# Side-chain swaps in a minibinder against BioD

The target was BioD from Wigglesworthia glossinidia brevipalpis, the ATP-dependent dethiobiotin synthetase of biotin biosynthesis. Its site combined a patch of aromatic and aliphatic side chains with a border rich in lysine.

Target sequence: MINRYFITGTDTNIGKTISVCALLQYLNKLGNKSVGCKLISSGCKKIKNKIFNEDVVNIMKYNNIKFKYKDINPFAFLEKTAPHIASKRKNIFINHILLSNKLNKFLNYDIDYLIIEGFGGWKVPINSNSMYSEWVSNEKLPIILVVGIKLGCINHALLTIESIKNSNAIILGWIANHLEKDLINKNDYFKYLKKVIKYPLIGKIPFIKNKKNFSNLHKYIFLKKVI

Starting binder, 91 residues: GEEELFEELYLEIEAFAKEVLKSGEAGKIFEKVFKSQGGKKVIVKLKRLSKDSNLYKLTVNGKVYYFETDEKDAEWDIVMYIYSHVLYYED

Co-folded model of the target and the binder:
């Protein structure tokens, strides 16, 4: 049986990818067979006739079961925009059935954990009629919420949690990711979040430069008996 | 920007992957030295494990990985696995 977790965030660019990499490193250190994927990506690079995503490249480095690129990232878009806009412009229709089909391919492999990186924040349209969050809820995927520590993060975290609860989705816990090297009052933001978020703190990641190797992040994860 | 900076490394890796696939040999070790974004020397070795499989052994500065490629797009998978280990490599 595969343990499947969905990684969502309080916004785009708040540390979902670094958090996935940290989770993979932690699970791998415990001897698990663990795989991360990003089913939908945008703002991809294009070289010749191939499209790839930097977040996926980082995730692939820390997967200890090596899947083909297209299994890890089946929907990749050049344009930095919402999935429903990018897919419509490319005449590629993404729906819940297709997402589930991509996810179910992993069930044929001997893996312990599948970590699914979300796209943008929680409420993201995937086509004119469907939300990514609705798919997550229907698949009953337990959620790990990444909170980027920055000005405004308390509002974003609390609104996101309320929305997840209203969808009857399952929150397993959250990860605090420090986005800025020298954020004034960062400890006060973190202390307040720790007080008001009634789910387990799974990790606390310090500021890491975006272009750096994401090695040795397992020490910032506290995923133990909660999961 | 960053896209132009990384395209050169991608093209070097692509050429290496094409060389490996052109041989068609299982068991032969191909080696190439790349530079990471940070200027670190990265010695990459690649070997196809058998003629009848899409399994490869990848060595990156002595650390060993195994992966499988898509039969119809083996070049892409090889490029992506090497790129993922070389781009941000640090000792």

At the start, the binder's second helix laid W76, M80, Y83 and S84 across target F52, V57 and Y69, while binder D77 and Y81 hydrogen-bonded to the target backbone. From the first helix, binder Y10 rested against target I47 and F52.

All structures and outcomes here are computed predictions, unconfirmed by measurement. Each trial altered the best design so far, called the template, and was compared with it.

## Trial 1: E7D, W76Y and M80Q

With E7D, W76Y and M80Q, predicted binding deteriorated sharply, and the starting design remained the template. Binder W76 and M80 had both covered target F52 and Y69, whereas binder E7 only grazed target I47. The variant could not be placed reliably on the target. Adding polar groups over the aromatic patch may have been costly, but no single swap could be blamed.

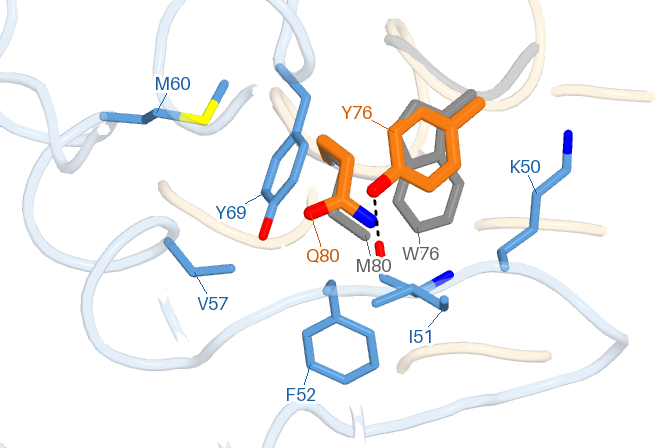
W76Y and M80Q, with old side chains in gray, new ones in orange and target K50, I51, F52, V57, M60 and Y69 in blue. Each close-up shows one of several predicted models, with close polar atoms joined by dashes; the text follows the consensus of the predictions, so the two can differ.

## Trial 2: W76F

W76F gave what was predicted to be a far better binder, and it became the template. The binder's tryptophan had touched target K50, I51, F52 and Y69, and phenylalanine kept all but I51. The contacts alone did not explain the gain, although a smaller, wholly nonpolar ring may have fitted more easily against the target's aromatics.

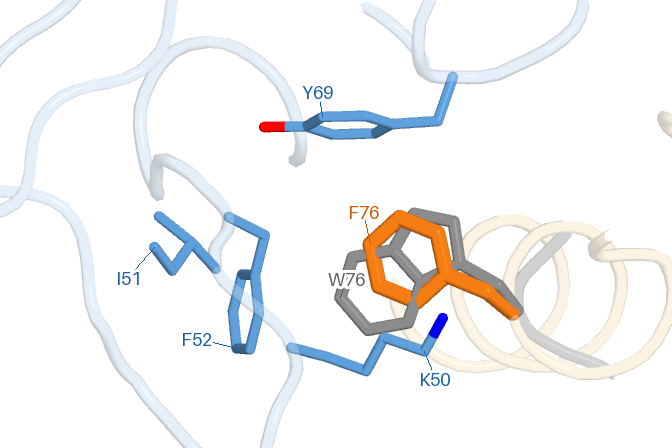
W76F beside target K50, I51, F52 and Y69.

## Trial 3: Q37W

Q37W brought essentially no change in predicted binding and was not kept. In a binder loop, Q37 had no consistent partner, while tryptophan reached target K212. Leaning on a flexible lysine at the edge of the site probably offered little.

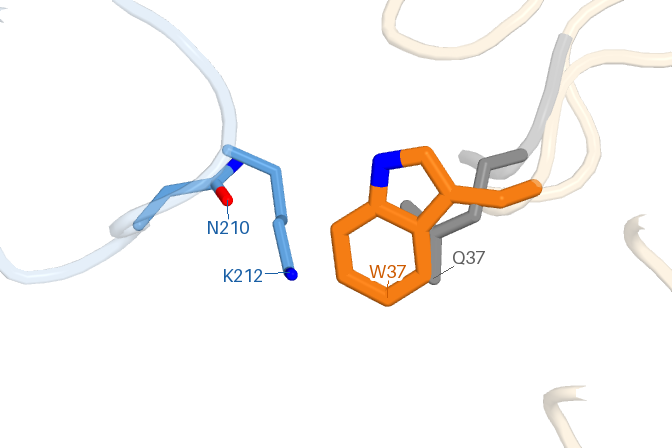
Q37W near target N210 and K212.

## Trial 4: D70E, S84D and Y88N

Swapped into the template, D70E, S84D and Y88N severely impaired modelled binding and were dropped. Binder loop residues D70 and Y88 had lain against target K68 and K212 respectively, and binder S84 against target V57 and K61. No dependable arrangement emerged for the variant. Pressing a carboxylate against valine could carry a desolvation cost, though S84D was never tried alone.

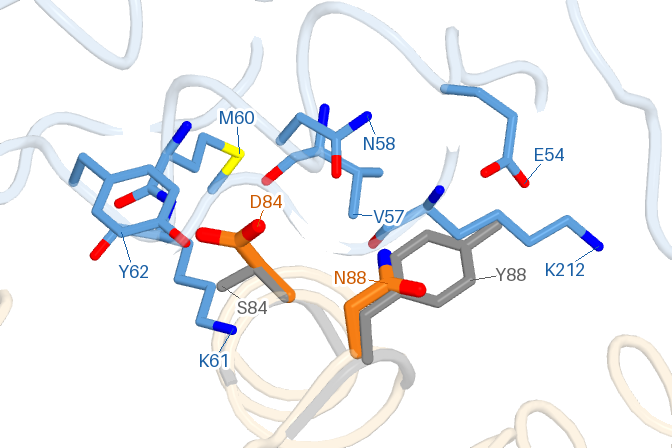
S84D and Y88N, laid onto the template's pose, with target E54, V57, N58, M60, K61, Y62 and K212.

## Trial 5: Y10V

With Y10V, the target was expected to be held more weakly, so tyrosine stayed. Binder Y10 had spanned target I47 and F52, but valine reached only I47. A salt bridge appeared between binder D70 and target K68 without making up the loss. The short, branched side chain probably left part of the hydrophobic patch uncovered, and it may also have suited the first helix less well.

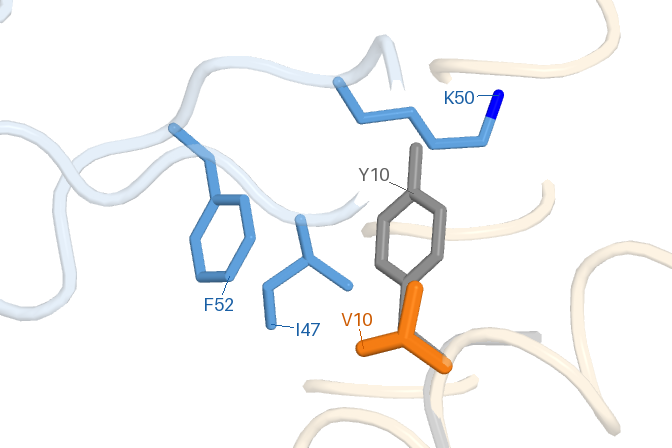
Y10V with target I47, K50 and F52.

## Trial 6: D77V

Recognition of the target was predicted to deteriorate greatly with D77V, and the template stood. Binder D77 had rested on target K68 and hydrogen-bonded to the backbone of target Y69. With valine, the binder's placement became uncertain. A valine side chain can neither accept a hydrogen bond nor complement nearby lysines, which suggested that this position needed polarity or negative charge.

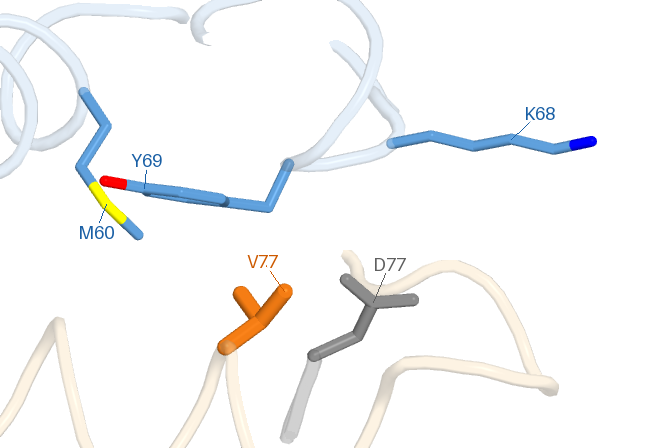
D77V with target M60, K68 and Y69.

## Trial 7: Q37E

With Q37E, computed binding held steady, and the swap was not retained. Glutamate gave this previously unengaged binder loop position a salt bridge to target K212. Like tryptophan, it gained a contact without a clear benefit, perhaps because water competes well for exposed charges.

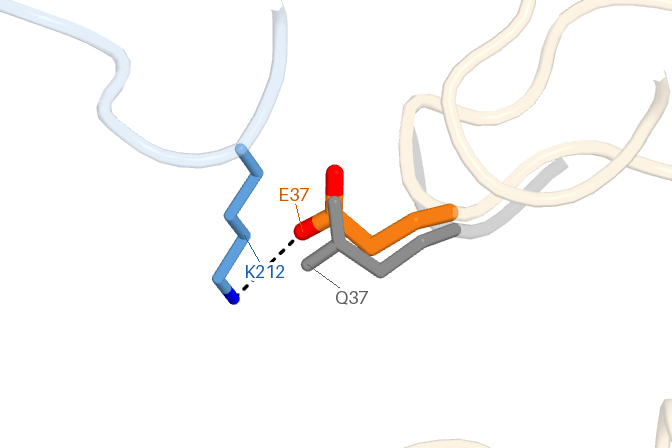
Q37E beside target K212.

## Trial 8: Y81Q

Y81Q yielded a much better predicted binder and was carried forward. On the binder's second helix, tyrosine had contacted target M60, K66 and F67. Glutamine kept the K66 contact and the hydrogen bond to the backbone of target F67. Elsewhere, binder S84 gained contact with target M60, and binder D77 lost its bond to the backbone of target Y69. Removing the bulky ring may have let the helix settle more comfortably.

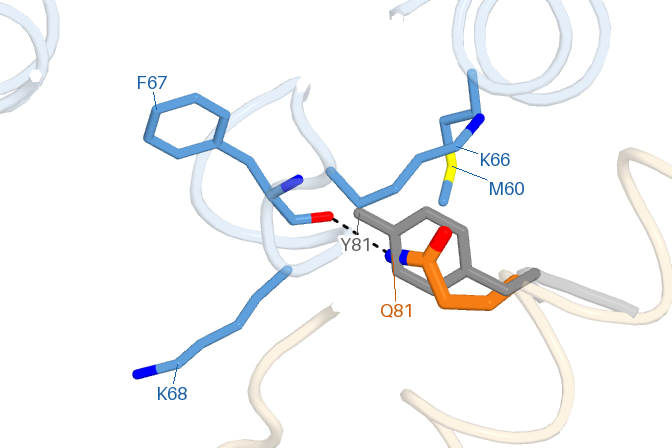
Y81Q with target M60, K66, F67 and K68.

## Trial 9: S84R, Y88L and E90R

S84R, Y88L and E90R together marked a large regression in predicted binding and were discarded. Binder S84 had touched target V57 and M60, binder Y88 had engaged target E54, K61 and K212, and binder E90 had met target N213. The new complex was too uncertain to interpret. Added arginines may have been repelled by the lysine-rich border, but their effect could not be separated from that of the leucine.

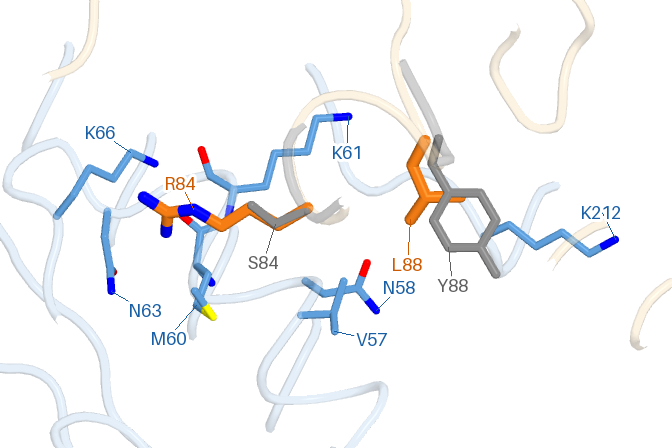
S84R and Y88L, laid onto the template's pose, with target V57, N58, M60, K61, N63, K66 and K212.

## Trial 10: F6K, N54W and L55A

Introduced together, F6K, N54W and L55A boosted predicted binding, and all three entered the template. On the first helix, binder F6 had only brushed target K45. Lysine formed a salt bridge with target E54, although it also approached the like charge of target K212. Binder positions 54 and 55, in a loop and a strand, had no lasting target contact before or after.

Elsewhere, binder D73 traded its salt bridge with target K50 for one with target K68, against which binder D70 no longer packed. The new ion pairs were a plausible source of the gain, but no variant isolated any of the three swaps.

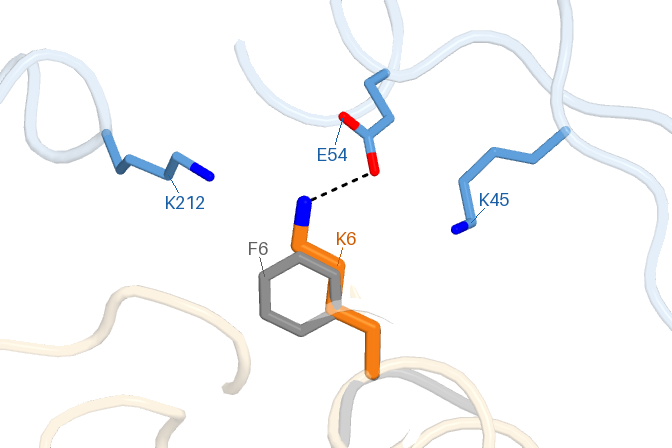
F6K with target K45, E54 and K212.

## Trial 11: S84Q

With S84Q, the target was predicted to be held about as tightly, and serine stayed. Binder S84 had sat against target V57 and M60. Glutamine left V57, kept M60 and hydrogen-bonded to target K66 and the backbone of target K61. Binder F67 lost contact with target K66, as did binder M80 with target M60, so gains and losses may have cancelled.

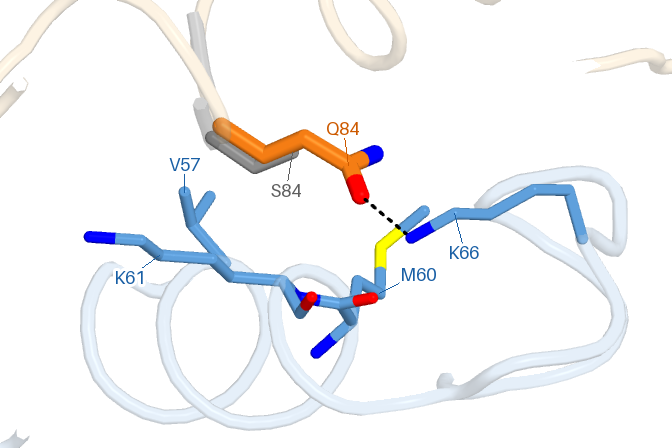
S84Q with target V57, M60, K61 and K66.

## Trial 12: S84V

Recognition was expected to continue largely unaltered with S84V, which was not adopted. Valine kept the serine's contacts with target V57 and M60 and added target K61, while binder M80 again parted from target M60. Extra bulk here seemed to redistribute the packing without improving it.

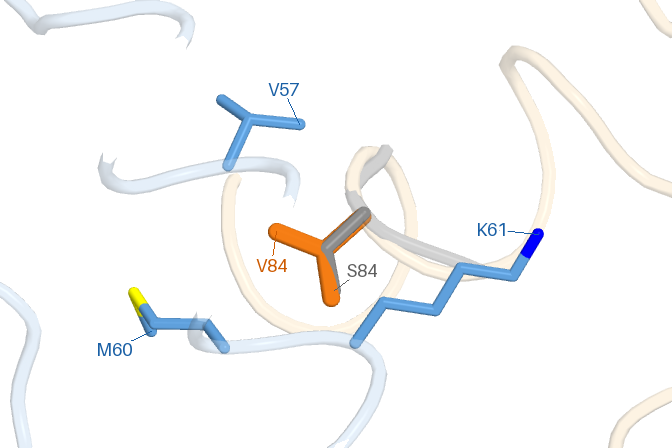
S84V with target V57, M60 and K61.

## Trial 13: Y88Q

Modelled binding stayed level with Y88Q, leaving the template unchanged. Both residues lay against target K212 and hydrogen-bonded to target K61 through the binder's backbone. That bond needs no particular side chain, which may explain why the loop could spare its ring.

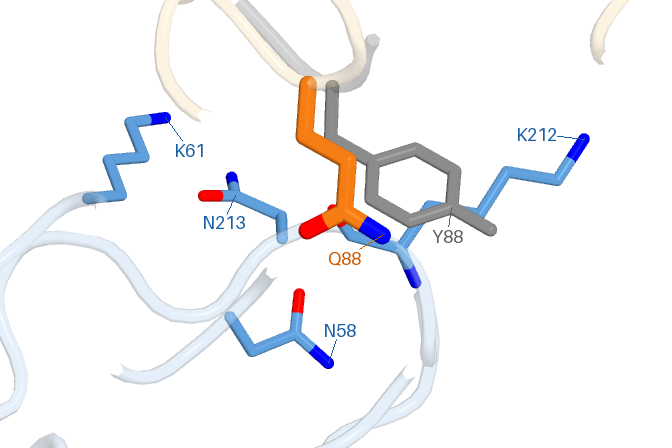
Y88Q with target N58, K61, K212 and N213.

## Trial 14: Y10F

Y10F gave a binder predicted to be on par with the template and was not taken up. Phenylalanine preserved the contacts with target I47 and F52 and added target K50. Binder E14 and E75 also engaged that lysine, while binder Q81 lost contact with target K66. Alongside Y10V, this suggested that the ring's reach mattered and its hydroxyl was dispensable.

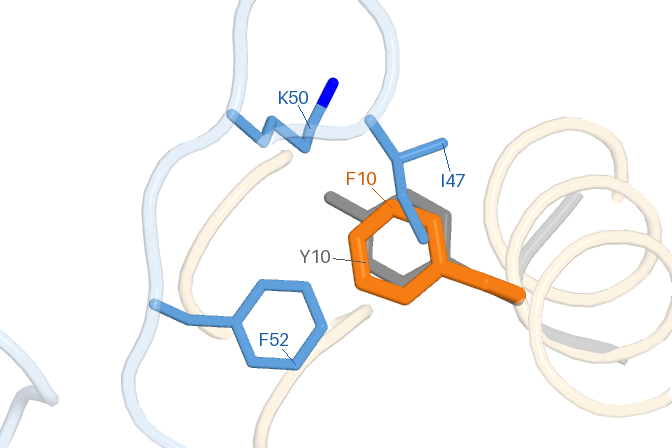
Y10F with target I47, K50 and F52.

## Trial 15: Q37V, M80I and Q81L

Q37V, M80I and Q81L amounted to no real change in computed binding, and none was kept. Binder position 37 remained without a partner. Isoleucine at binder position 80 retained target F52, M60 and Y69 and added V57. Binder L81 still touched target K66 but lost the hydrogen bond to the backbone of target F67. Either that bond contributed little, or the other swaps compensated.

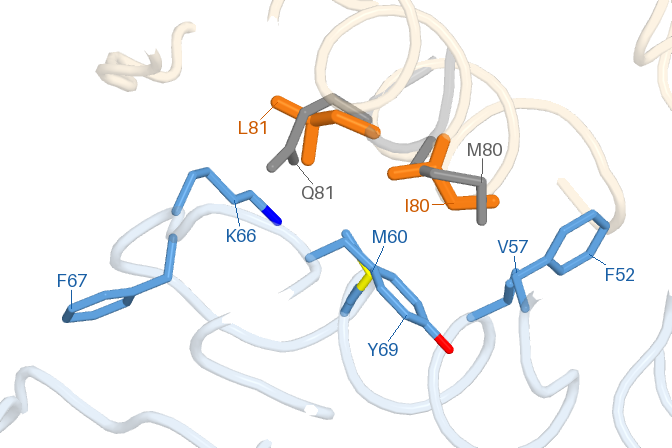
M80I and Q81L with target F52, V57, M60, K66, F67 and Y69.

## Trial 16: E90D

Placed in the template, E90D did not appreciably alter predicted binding, so glutamate remained. Near the binder's C terminus, E90 had hydrogen-bonded to target N213 and S215. Aspartate kept the S215 bond, rested against N213 and formed a salt bridge with target K61. This loop apparently had several comparable ways to meet the polar border.

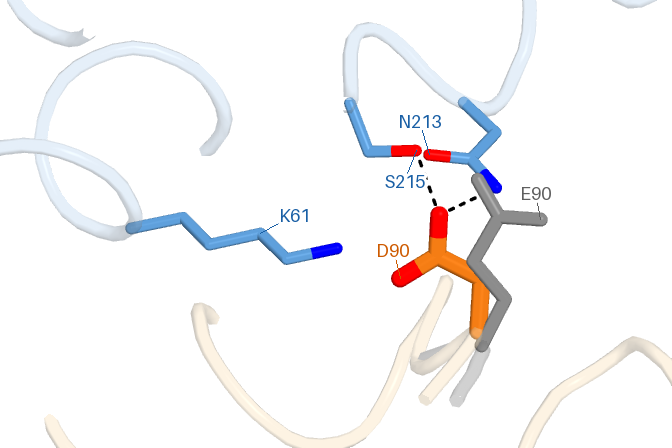
E90D with target K61, N213 and S215.

## Trial 17: F76L

With F76L, the modelled hold on the target was about equally tight, and phenylalanine was retained. Leucine kept target K50 and Y69 but exchanged target F52 for K70, while binder E75 gained a salt bridge to target K50. A moderately sized hydrophobic side chain therefore seemed sufficient here, even without a ring.

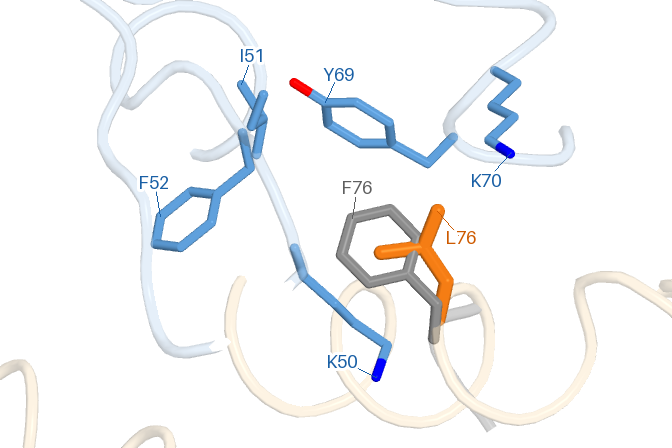
F76L with target K50, I51, F52, Y69 and K70.

## Trial 18: L11Y, D73Y and D77I

Recognition was predicted to fall steeply with L11Y, D73Y and D77I, and the template was left as it was. Binder L11 had touched target K48, and binder D73 had paired with target K68 and K70. Binder D77 had also regained its bond to the backbone of target Y69 in this template. The variant had no trustworthy binding geometry. Removing two acids from beside the lysines was a likely cause, consistent with D77V, though each swap's share remained unknown.

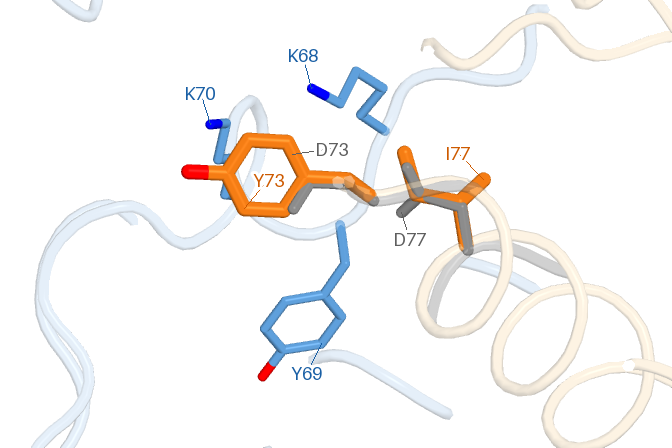
D73Y and D77I, laid onto the template's pose, with target K68, Y69 and K70.

## The design with F6K, N54W, L55A, W76F and Y81Q

The best design overall came from trial 10. It was predicted to bind far better than the start, with a confidently modelled interface.

Final binder: GEEELKEELYLEIEAFAKEVLKSGEAGKIFEKVFKSQGGKKVIVKLKRLSKDSWAYKLTVNGKVYYFETDEKDAEFDIVMQIYSHVLYYED

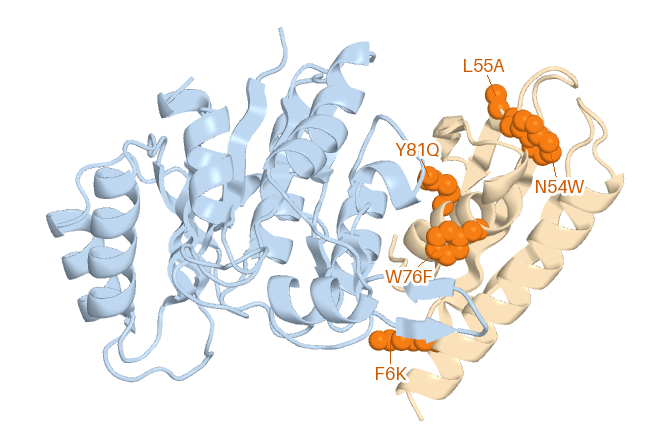
The final complex, with the target in pale blue, the binder in pale orange and side chains that differ from the start as orange spheres.

## What this target wanted from a binder

The predictions favored nonpolar cover for target I47, F52, M60 and Y69. That meant an aromatic ring at binder position 10, phenylalanine or leucine in preference to tryptophan at 76, and methionine at 80, where isoleucine was tolerated in a combined swap. At binder position 81, glutamine was much preferred to tyrosine, and leucine passed in that same combination, suggesting that reduced bulk mattered.

Around this core, the predictions favored aspartate at binder position 77, facing target K68 and the Y69 backbone. Support for an acid at binder position 73, and for binder K6 opposite target E54, came only from grouped swaps. Binder position 84 accepted serine, valine or glutamine, all uncharged, while single swaps at binder positions 37, 88 and 90 made little difference.

The changes to avoid were valine at binder position 10, a hydrophobic replacement for binder D77 and, less certainly, added polarity at binder positions 76 and 80 or a charge at 84.